Interviewer: The target is a bacterial Bro-N domain-containing protein.

Target sequence: MNEIEIYKSPDNKIELQVNLENETVWLSQKQMAELFDKDSNTIGLHLKNIYSEQELIEKSTTEFFSVVQTEGKRKVTRNIKYFNLDAIISVGYRVNSKRGTQFRQWATQRLKDYPANFKTAA

Starting minibinder sequence: MKKIDVKGMEADIEPLEGGKARVHLSLDIFVDGEHAVFIVLKFIVDKNMEIENPEFADPKDAKYFEAIKKEFIEEYKEEVLEEIEEAEQ

Designer: Every structure and effect described here comes from computational prediction, not measurement.

Interviewer: In the first step, how do D28H and E78Y affect recognition of the target?

Designer: Predicted recognition suffers badly. The binder's Asp28, in strand 3, forms a salt bridge with target Lys81, while its Glu78, in the helix, pairs with target Arg74. Both charges go, and the variant has no reliable placement, so I cannot apportion blame.

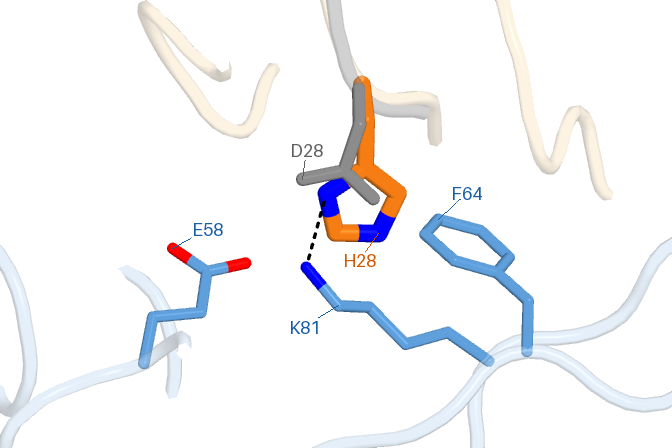
D28H near target Glu58, Phe64 and Lys81, with the old side chain gray, the new one orange and target residues blue. Throughout, dashed lines are the polar contacts of just the one model drawn; the text counts only contacts that most of the models share.

Interviewer: Are E10D and E78N likely to make the binder stickier?

Designer: No, likely far less sticky. The binder's Glu10, in strand 2, lies against target Lys30 and Ile80. Aspartate may be too short there, while asparagine at 78 removes the charge facing target Arg74. Without a dependable modelled complex, either could be responsible.

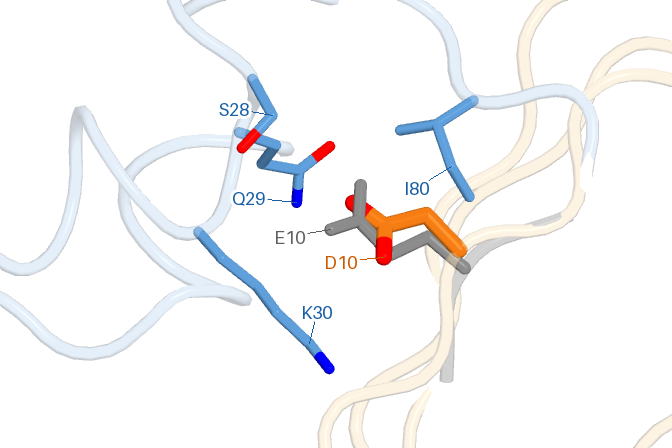
E10D beside target Ser28, Gln29, Lys30 and Ile80.

Interviewer: What would you anticipate from K7I?

Designer: An improvement in predicted binding, making this the running best. Both lysine and isoleucine at this strand 1 position touch target Phe64, but a branched hydrocarbon plausibly suits the aromatic ring better. The gain comes despite losing a backbone hydrogen bond between binder Gly8 and target Asn79.

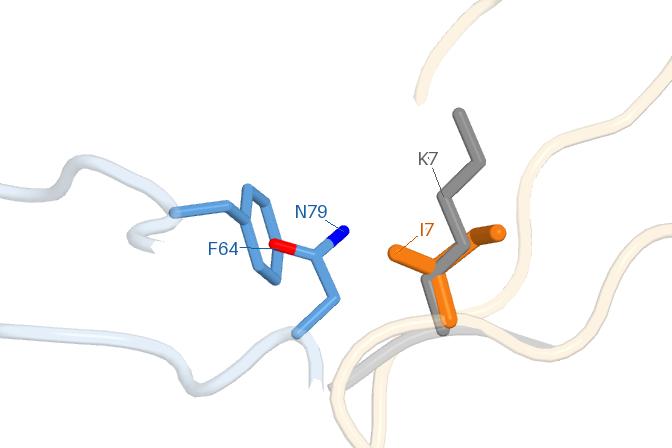
K7I beside target Phe64 and Asn79.

Interviewer: Do H24F and E78D hurt binding?

Designer: No, predicted binding is essentially unchanged, and neither is kept. In strand 3, phenylalanine retains histidine's contact with target Asn41 and adds target Asp39. The binder's Asp78 still pairs with target Arg74, though its Tyr76 loses a hydrogen bond to target Arg78.

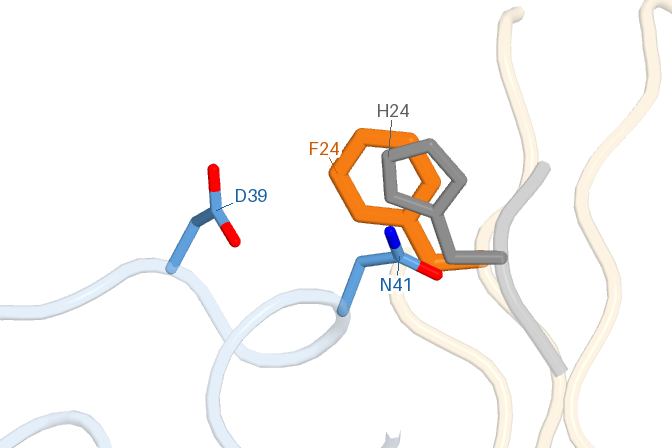
H24F beside target Asp39 and Asn41.

Interviewer: Could you help me understand what E75L does to recognition?

Designer: Recognition is predicted to suffer. The leucine, in the binder's helix, keeps the backbone hydrogen bond to target Arg78 but cannot form glutamate's salt bridge. That arginine also loses its hydrogen bond with binder Tyr76 and its salt bridge with binder Glu79, suggesting that a whole polar network loosens.

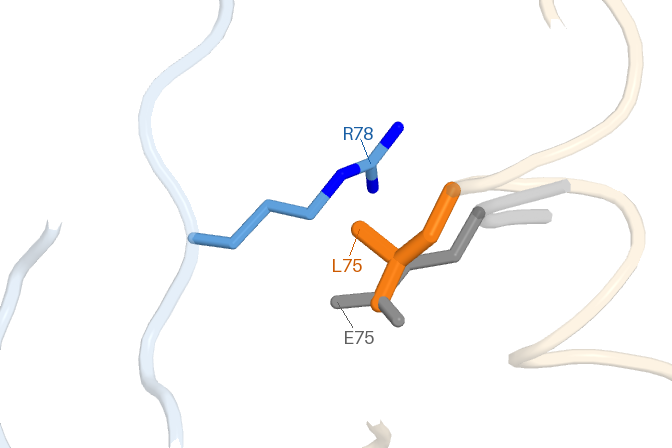
E75L beside target Arg78.

Interviewer: Would H24F with D28S make it stickier?

Designer: No, likely much less sticky, with no trustworthy binding arrangement. The binder's Phe24 was tolerated earlier, so suspicion falls on serine at 28. It removes a negative charge near target Glu58, but also the salt bridge to target Lys81, which may matter more.

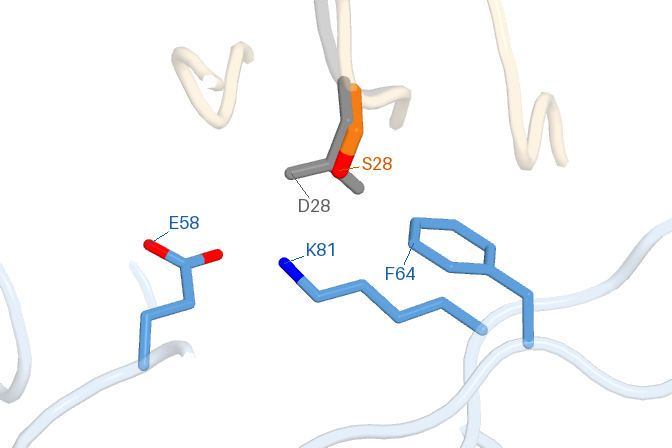
D28S laid onto the earlier design's pose, near target Glu58, Phe64 and Lys81.

Interviewer: What outcome would you expect from H24N and D61N?

Designer: A steep predicted decline. The binder's His24 rests against target Asn41, and its Asp61, in the helix, pairs with target Lys48. The edits remove a ring and a charge respectively. Either loss could matter, and the variant's position is too uncertain to tell.

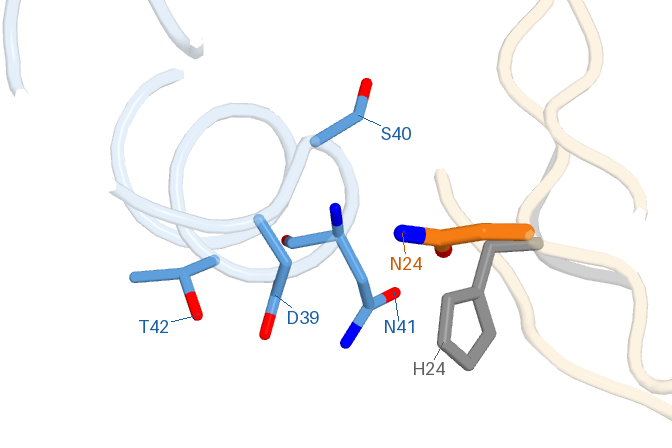
H24N laid onto the earlier design's pose, near target Asp39, Ser40, Asn41 and Thr42.

Interviewer: Does E78D alone hurt binding?

Designer: No, computed binding stays about the same, as does the running best. The shorter acid only grazes target Arg74, losing the salt bridge, and binder Glu75 loses its own with target Arg78. This design apparently tolerates both losses.

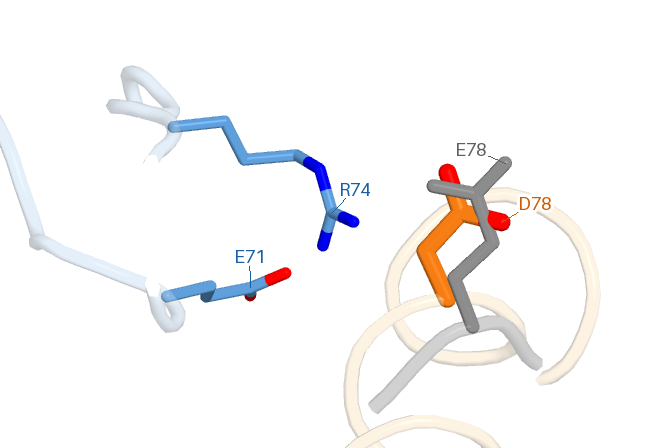
E78D near target Glu71 and Arg74.

Interviewer: How do G8L and Y76A affect recognition?

Designer: Modelled recognition drops sharply, with no convincing complex. The binder's loop residue Gly8 sits at the fringe of target Phe64, Asn79 and Lys81, where leucine might crowd the site or restrict the backbone. In the helix, alanine removes the tyrosine that lies against target Arg78 and hydrogen bonds to it. Both explanations are plausible.

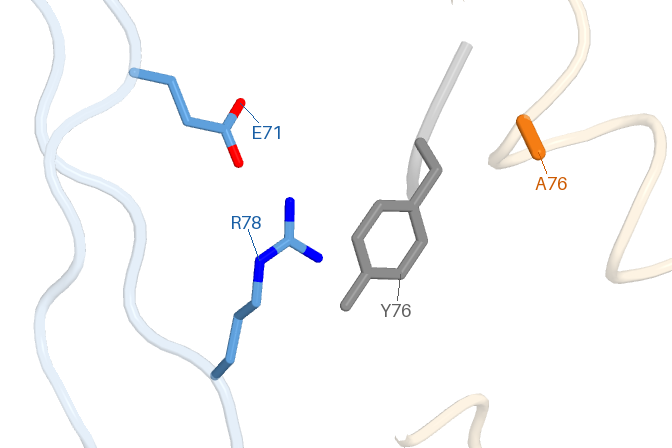
Y76A near target Glu71 and Arg78.

Interviewer: Are I7V and E78A likely to add stickiness?

Designer: No, it is likely unchanged, and neither carries forward. Valine keeps isoleucine's contact with target Phe64, consistent with a preference for a nonpolar side chain. Alanine gives up the salt bridge to target Arg74 and finds no lasting partner, again suggesting that this bridge is dispensable here.

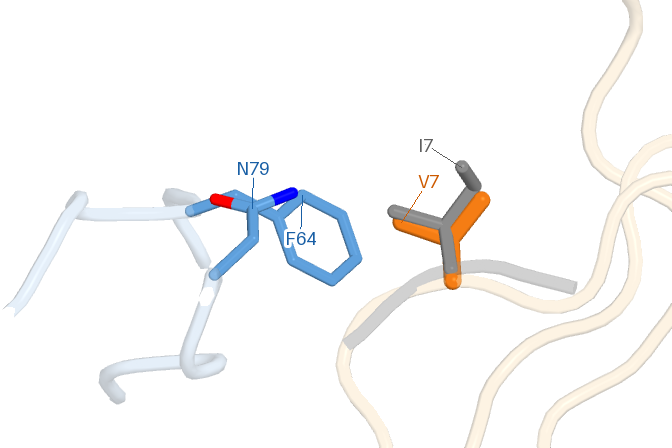
I7V beside target Phe64 and Asn79.

Interviewer: If you tried I7T with I39R, what would you anticipate?

Designer: A large decline in predicted binding. Threonine brings a hydroxyl to the nonpolar contact with target Phe64. The binder's Ile39, in strand 5, only brushes target Lys48, and arginine could repel that lysine or disturb the binder's fold. No credible placement emerges to distinguish these possibilities.

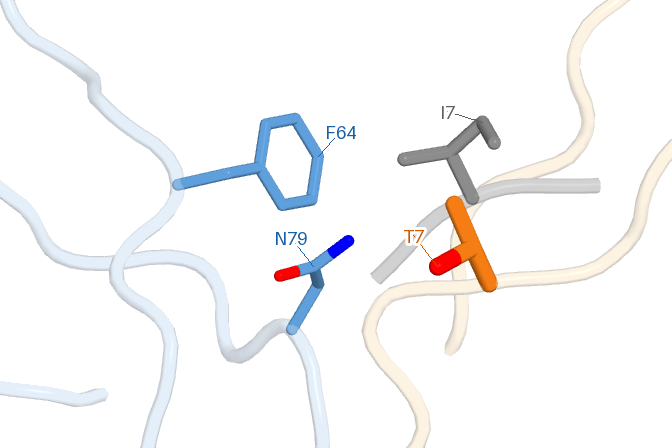
I7T beside target Phe64 and Asn79.

Interviewer: Do S26T and V40S hurt binding?

Designer: No, they are predicted to help, and both enter the running best. In strand 3, Thr26 rests against target Gln29 where serine made a hydrogen bond. In strand 5, the binder's Val40 touched target Gly44 and Lys48, whereas its serine replacement hydrogen bonds to Gln29 and touches target Asn41.

Nearby, binder Asp12 gains a salt bridge to target Lys30, and binder His24 shifts from target Asn41 to target Ser40. The backbones of binder Ala11 and Phe38 lose hydrogen bonds to target Lys30 and Lys48 respectively. The sheet seems to settle differently, and neither edit can take sole credit.

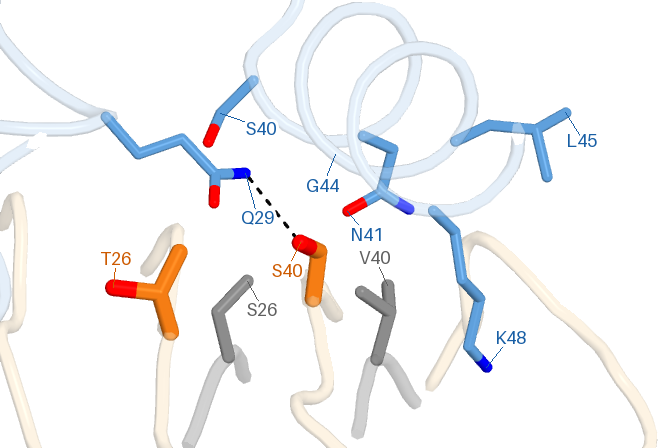
V40S and S26T near target Gln29, Asn41, Gly44 and Lys48.

Interviewer: What is the effect of E75A and Y76A on recognition?

Designer: It is predicted to suffer severely, leaving no reliable complex. Both binder residues engage target Arg78, Glu75 now through its backbone and Tyr76 through its side chain. Losing the tyrosine is a reasonable suspect, but replacing Glu75 was costly earlier too.

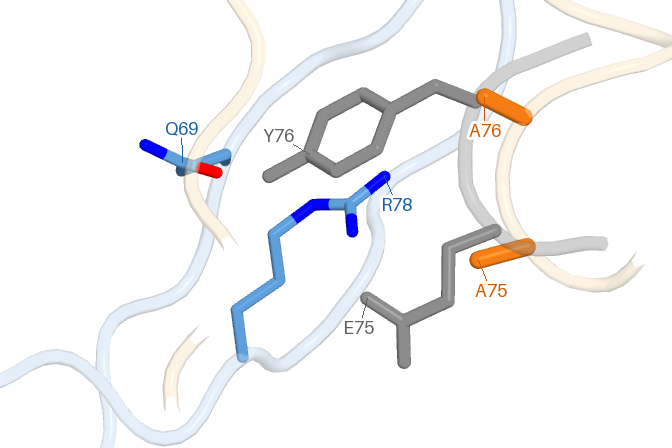
Y76A and E75A near target Gln69 and Arg78.

Interviewer: Is E78D likely to make the current running best stickier?

Designer: No, likely far less sticky. Aspartate keeps glutamate's salt bridge to target Arg74, so the contacts do not explain the drop. The same edit was neutral before S26T and V40S, a warning that tolerance may not transfer between designs.

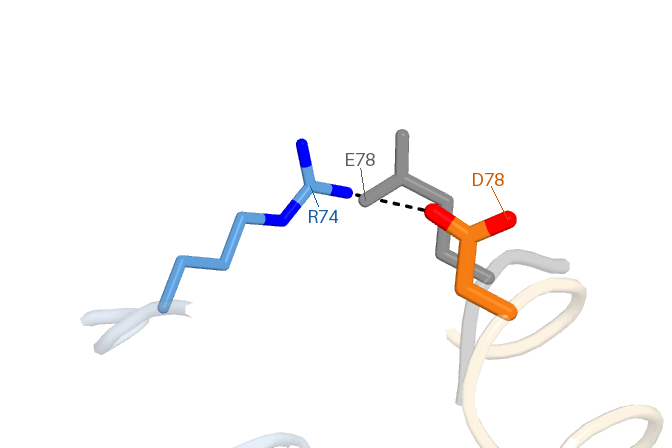
E78D beside target Arg74.

Interviewer: What would you anticipate from L41A and Y76F?

Designer: A large predicted decline, with the binder's placement uncertain. Its Leu41, in strand 5, hydrogen bonds to target Asn41 through the backbone. Alanine could do that too, but might support the fold less well. Phenylalanine keeps tyrosine's ring but lacks the hydroxyl for bonding to target Arg78. I cannot separate the effects.

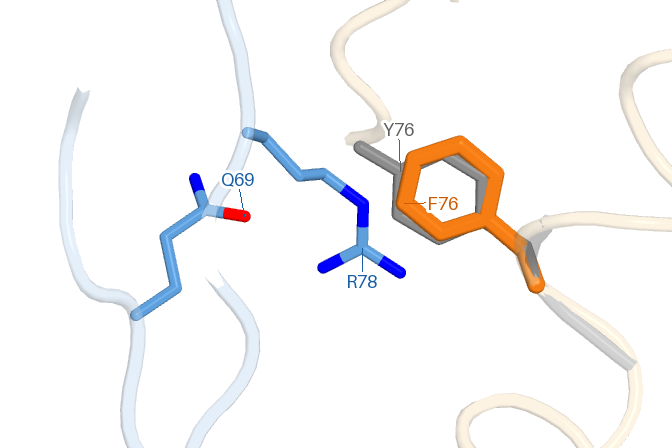
Y76F laid onto the earlier design's pose, near target Gln69 and Arg78.

Interviewer: Does F38W hurt binding?

Designer: Yes, predicted binding weakens. This binder loop residue nestles against target Leu47, Lys48 and Tyr51. Tryptophan keeps those contacts and also reaches target Glu58, so no lost contact accounts for the result. The larger ring may simply fit less comfortably.

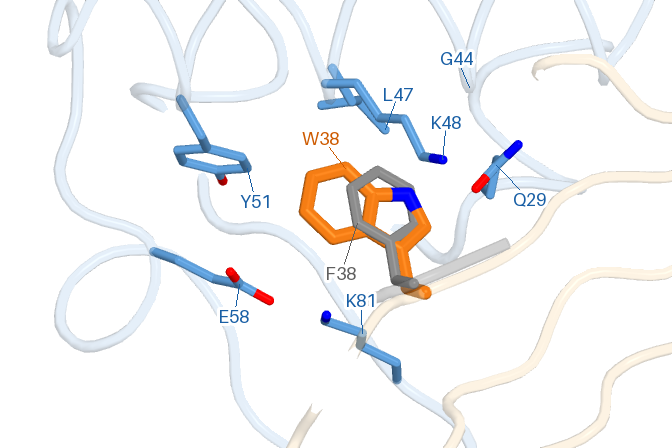
F38W among target Leu47, Lys48, Tyr51 and Glu58.

Interviewer: How do V37P and E82I affect recognition?

Designer: Predicted recognition improves, and both join the running best. The binder's Val37 only skims target Lys48, whereas proline meets target Glu58 and may stiffen the loop. In the helix, Ile82 trades glutamate's salt bridge with target Arg74 for contact with target Glu71, perhaps also easing repulsion between acids.

Meanwhile, binder Phe38 gains contact with target Lys81 and Phe83, and binder Glu10 hydrogen bonds to the backbone of target Lys30, although binder Asp28 leaves target Phe64. The benefit belongs to the pair of edits.

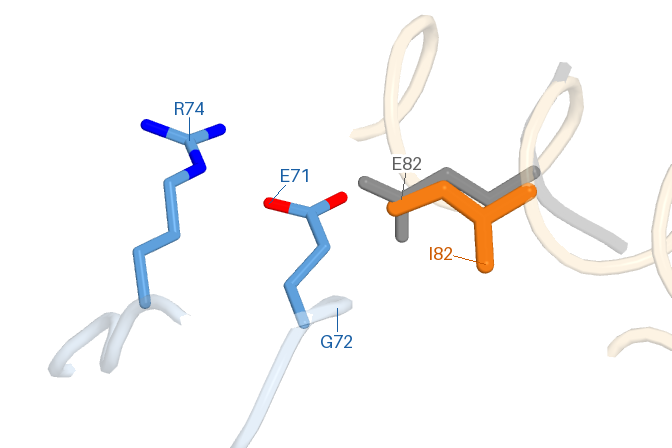
E82I near target Glu71, Gly72 and Arg74.

Interviewer: Is E55Q likely to make the binder stickier?

Designer: No, likely unchanged, so it is not kept. This binder loop residue hydrogen bonds to target Asn41 through its backbone both before and after, which probably explains why removing the charge matters little.

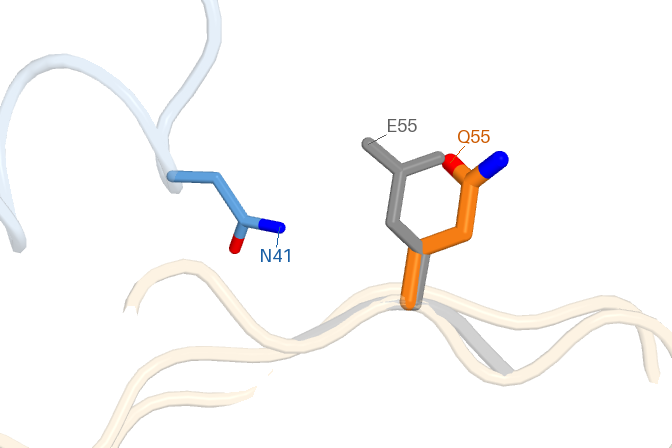
E55Q beside target Asn41.

Interviewer: What would you expect from E10W and A11H?

Designer: A severe decline in computed binding, with no dependable arrangement. The binder's Glu10 now hydrogen bonds to target Ser28 and the backbone of target Lys30, and touches target Ile80. Bulky tryptophan probably cannot reproduce that fit. Next door in strand 2, Ala11 hardly reaches target Lys30, and histidine could add crowding.

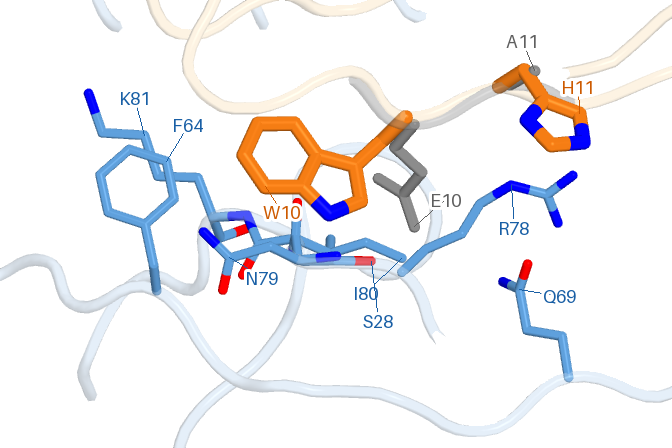
E10W and A11H laid onto the earlier design's pose, near target Ser28, Phe64, Asn79 and Ile80.

Interviewer: Which design is best overall?

Designer: The one carrying K7I, S26T, V40S, V37P and E82I. It is predicted to bind far better than the starting design, with a confidently modelled interface.

Final sequence: MKKIDVIGMEADIEPLEGGKARVHLTLDIFVDGEHAPFISLKFIVDKNMEIENPEFADPKDAKYFEAIKKEFIEEYKEEVLIEIEEAEQ

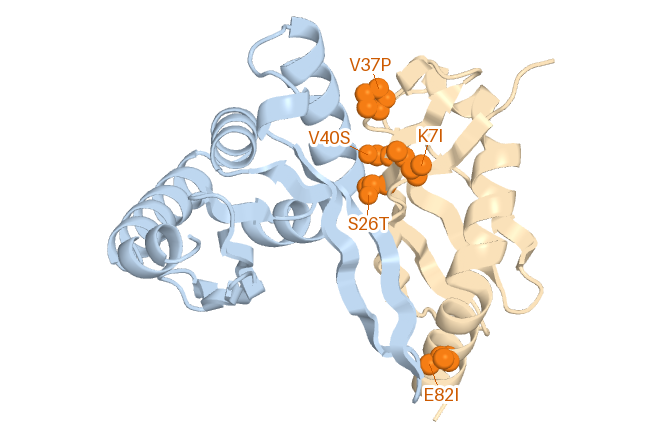
The whole final complex, with the target pale blue, the binder pale orange and side chains that differ from the start as orange spheres.

Interviewer: What does this target want from a binder?

Designer: The predictions favor a branched nonpolar residue at binder position 7, against target Phe64, and phenylalanine at 38, among target Lys48, Tyr51, Lys81 and Phe83. They favor threonine at 26 together with serine at 40, facing target Gln29, and proline at 37 together with isoleucine at 82, meeting target Glu58 and Glu71.

Much of the remaining interface matches acids to the target's positive charges. Binder Glu10 and Asp12 face target Lys30, binder Asp28 pairs with target Lys81, and binder Asp58 and Asp61 pair with target Lys48. Binder Glu75, Tyr76 and Glu79 surround target Arg78. The predictions favor preserving these, though the evidence for positions 10, 28, 61 and 76 comes only from combined edits, and 12, 58 and 79 are never varied.

They argue against tryptophan at binder position 38, leucine at 75, and shortening Glu78 once the sheet carries Thr26 and Ser40. An extra contact or a preserved salt bridge does not guarantee better predicted binding.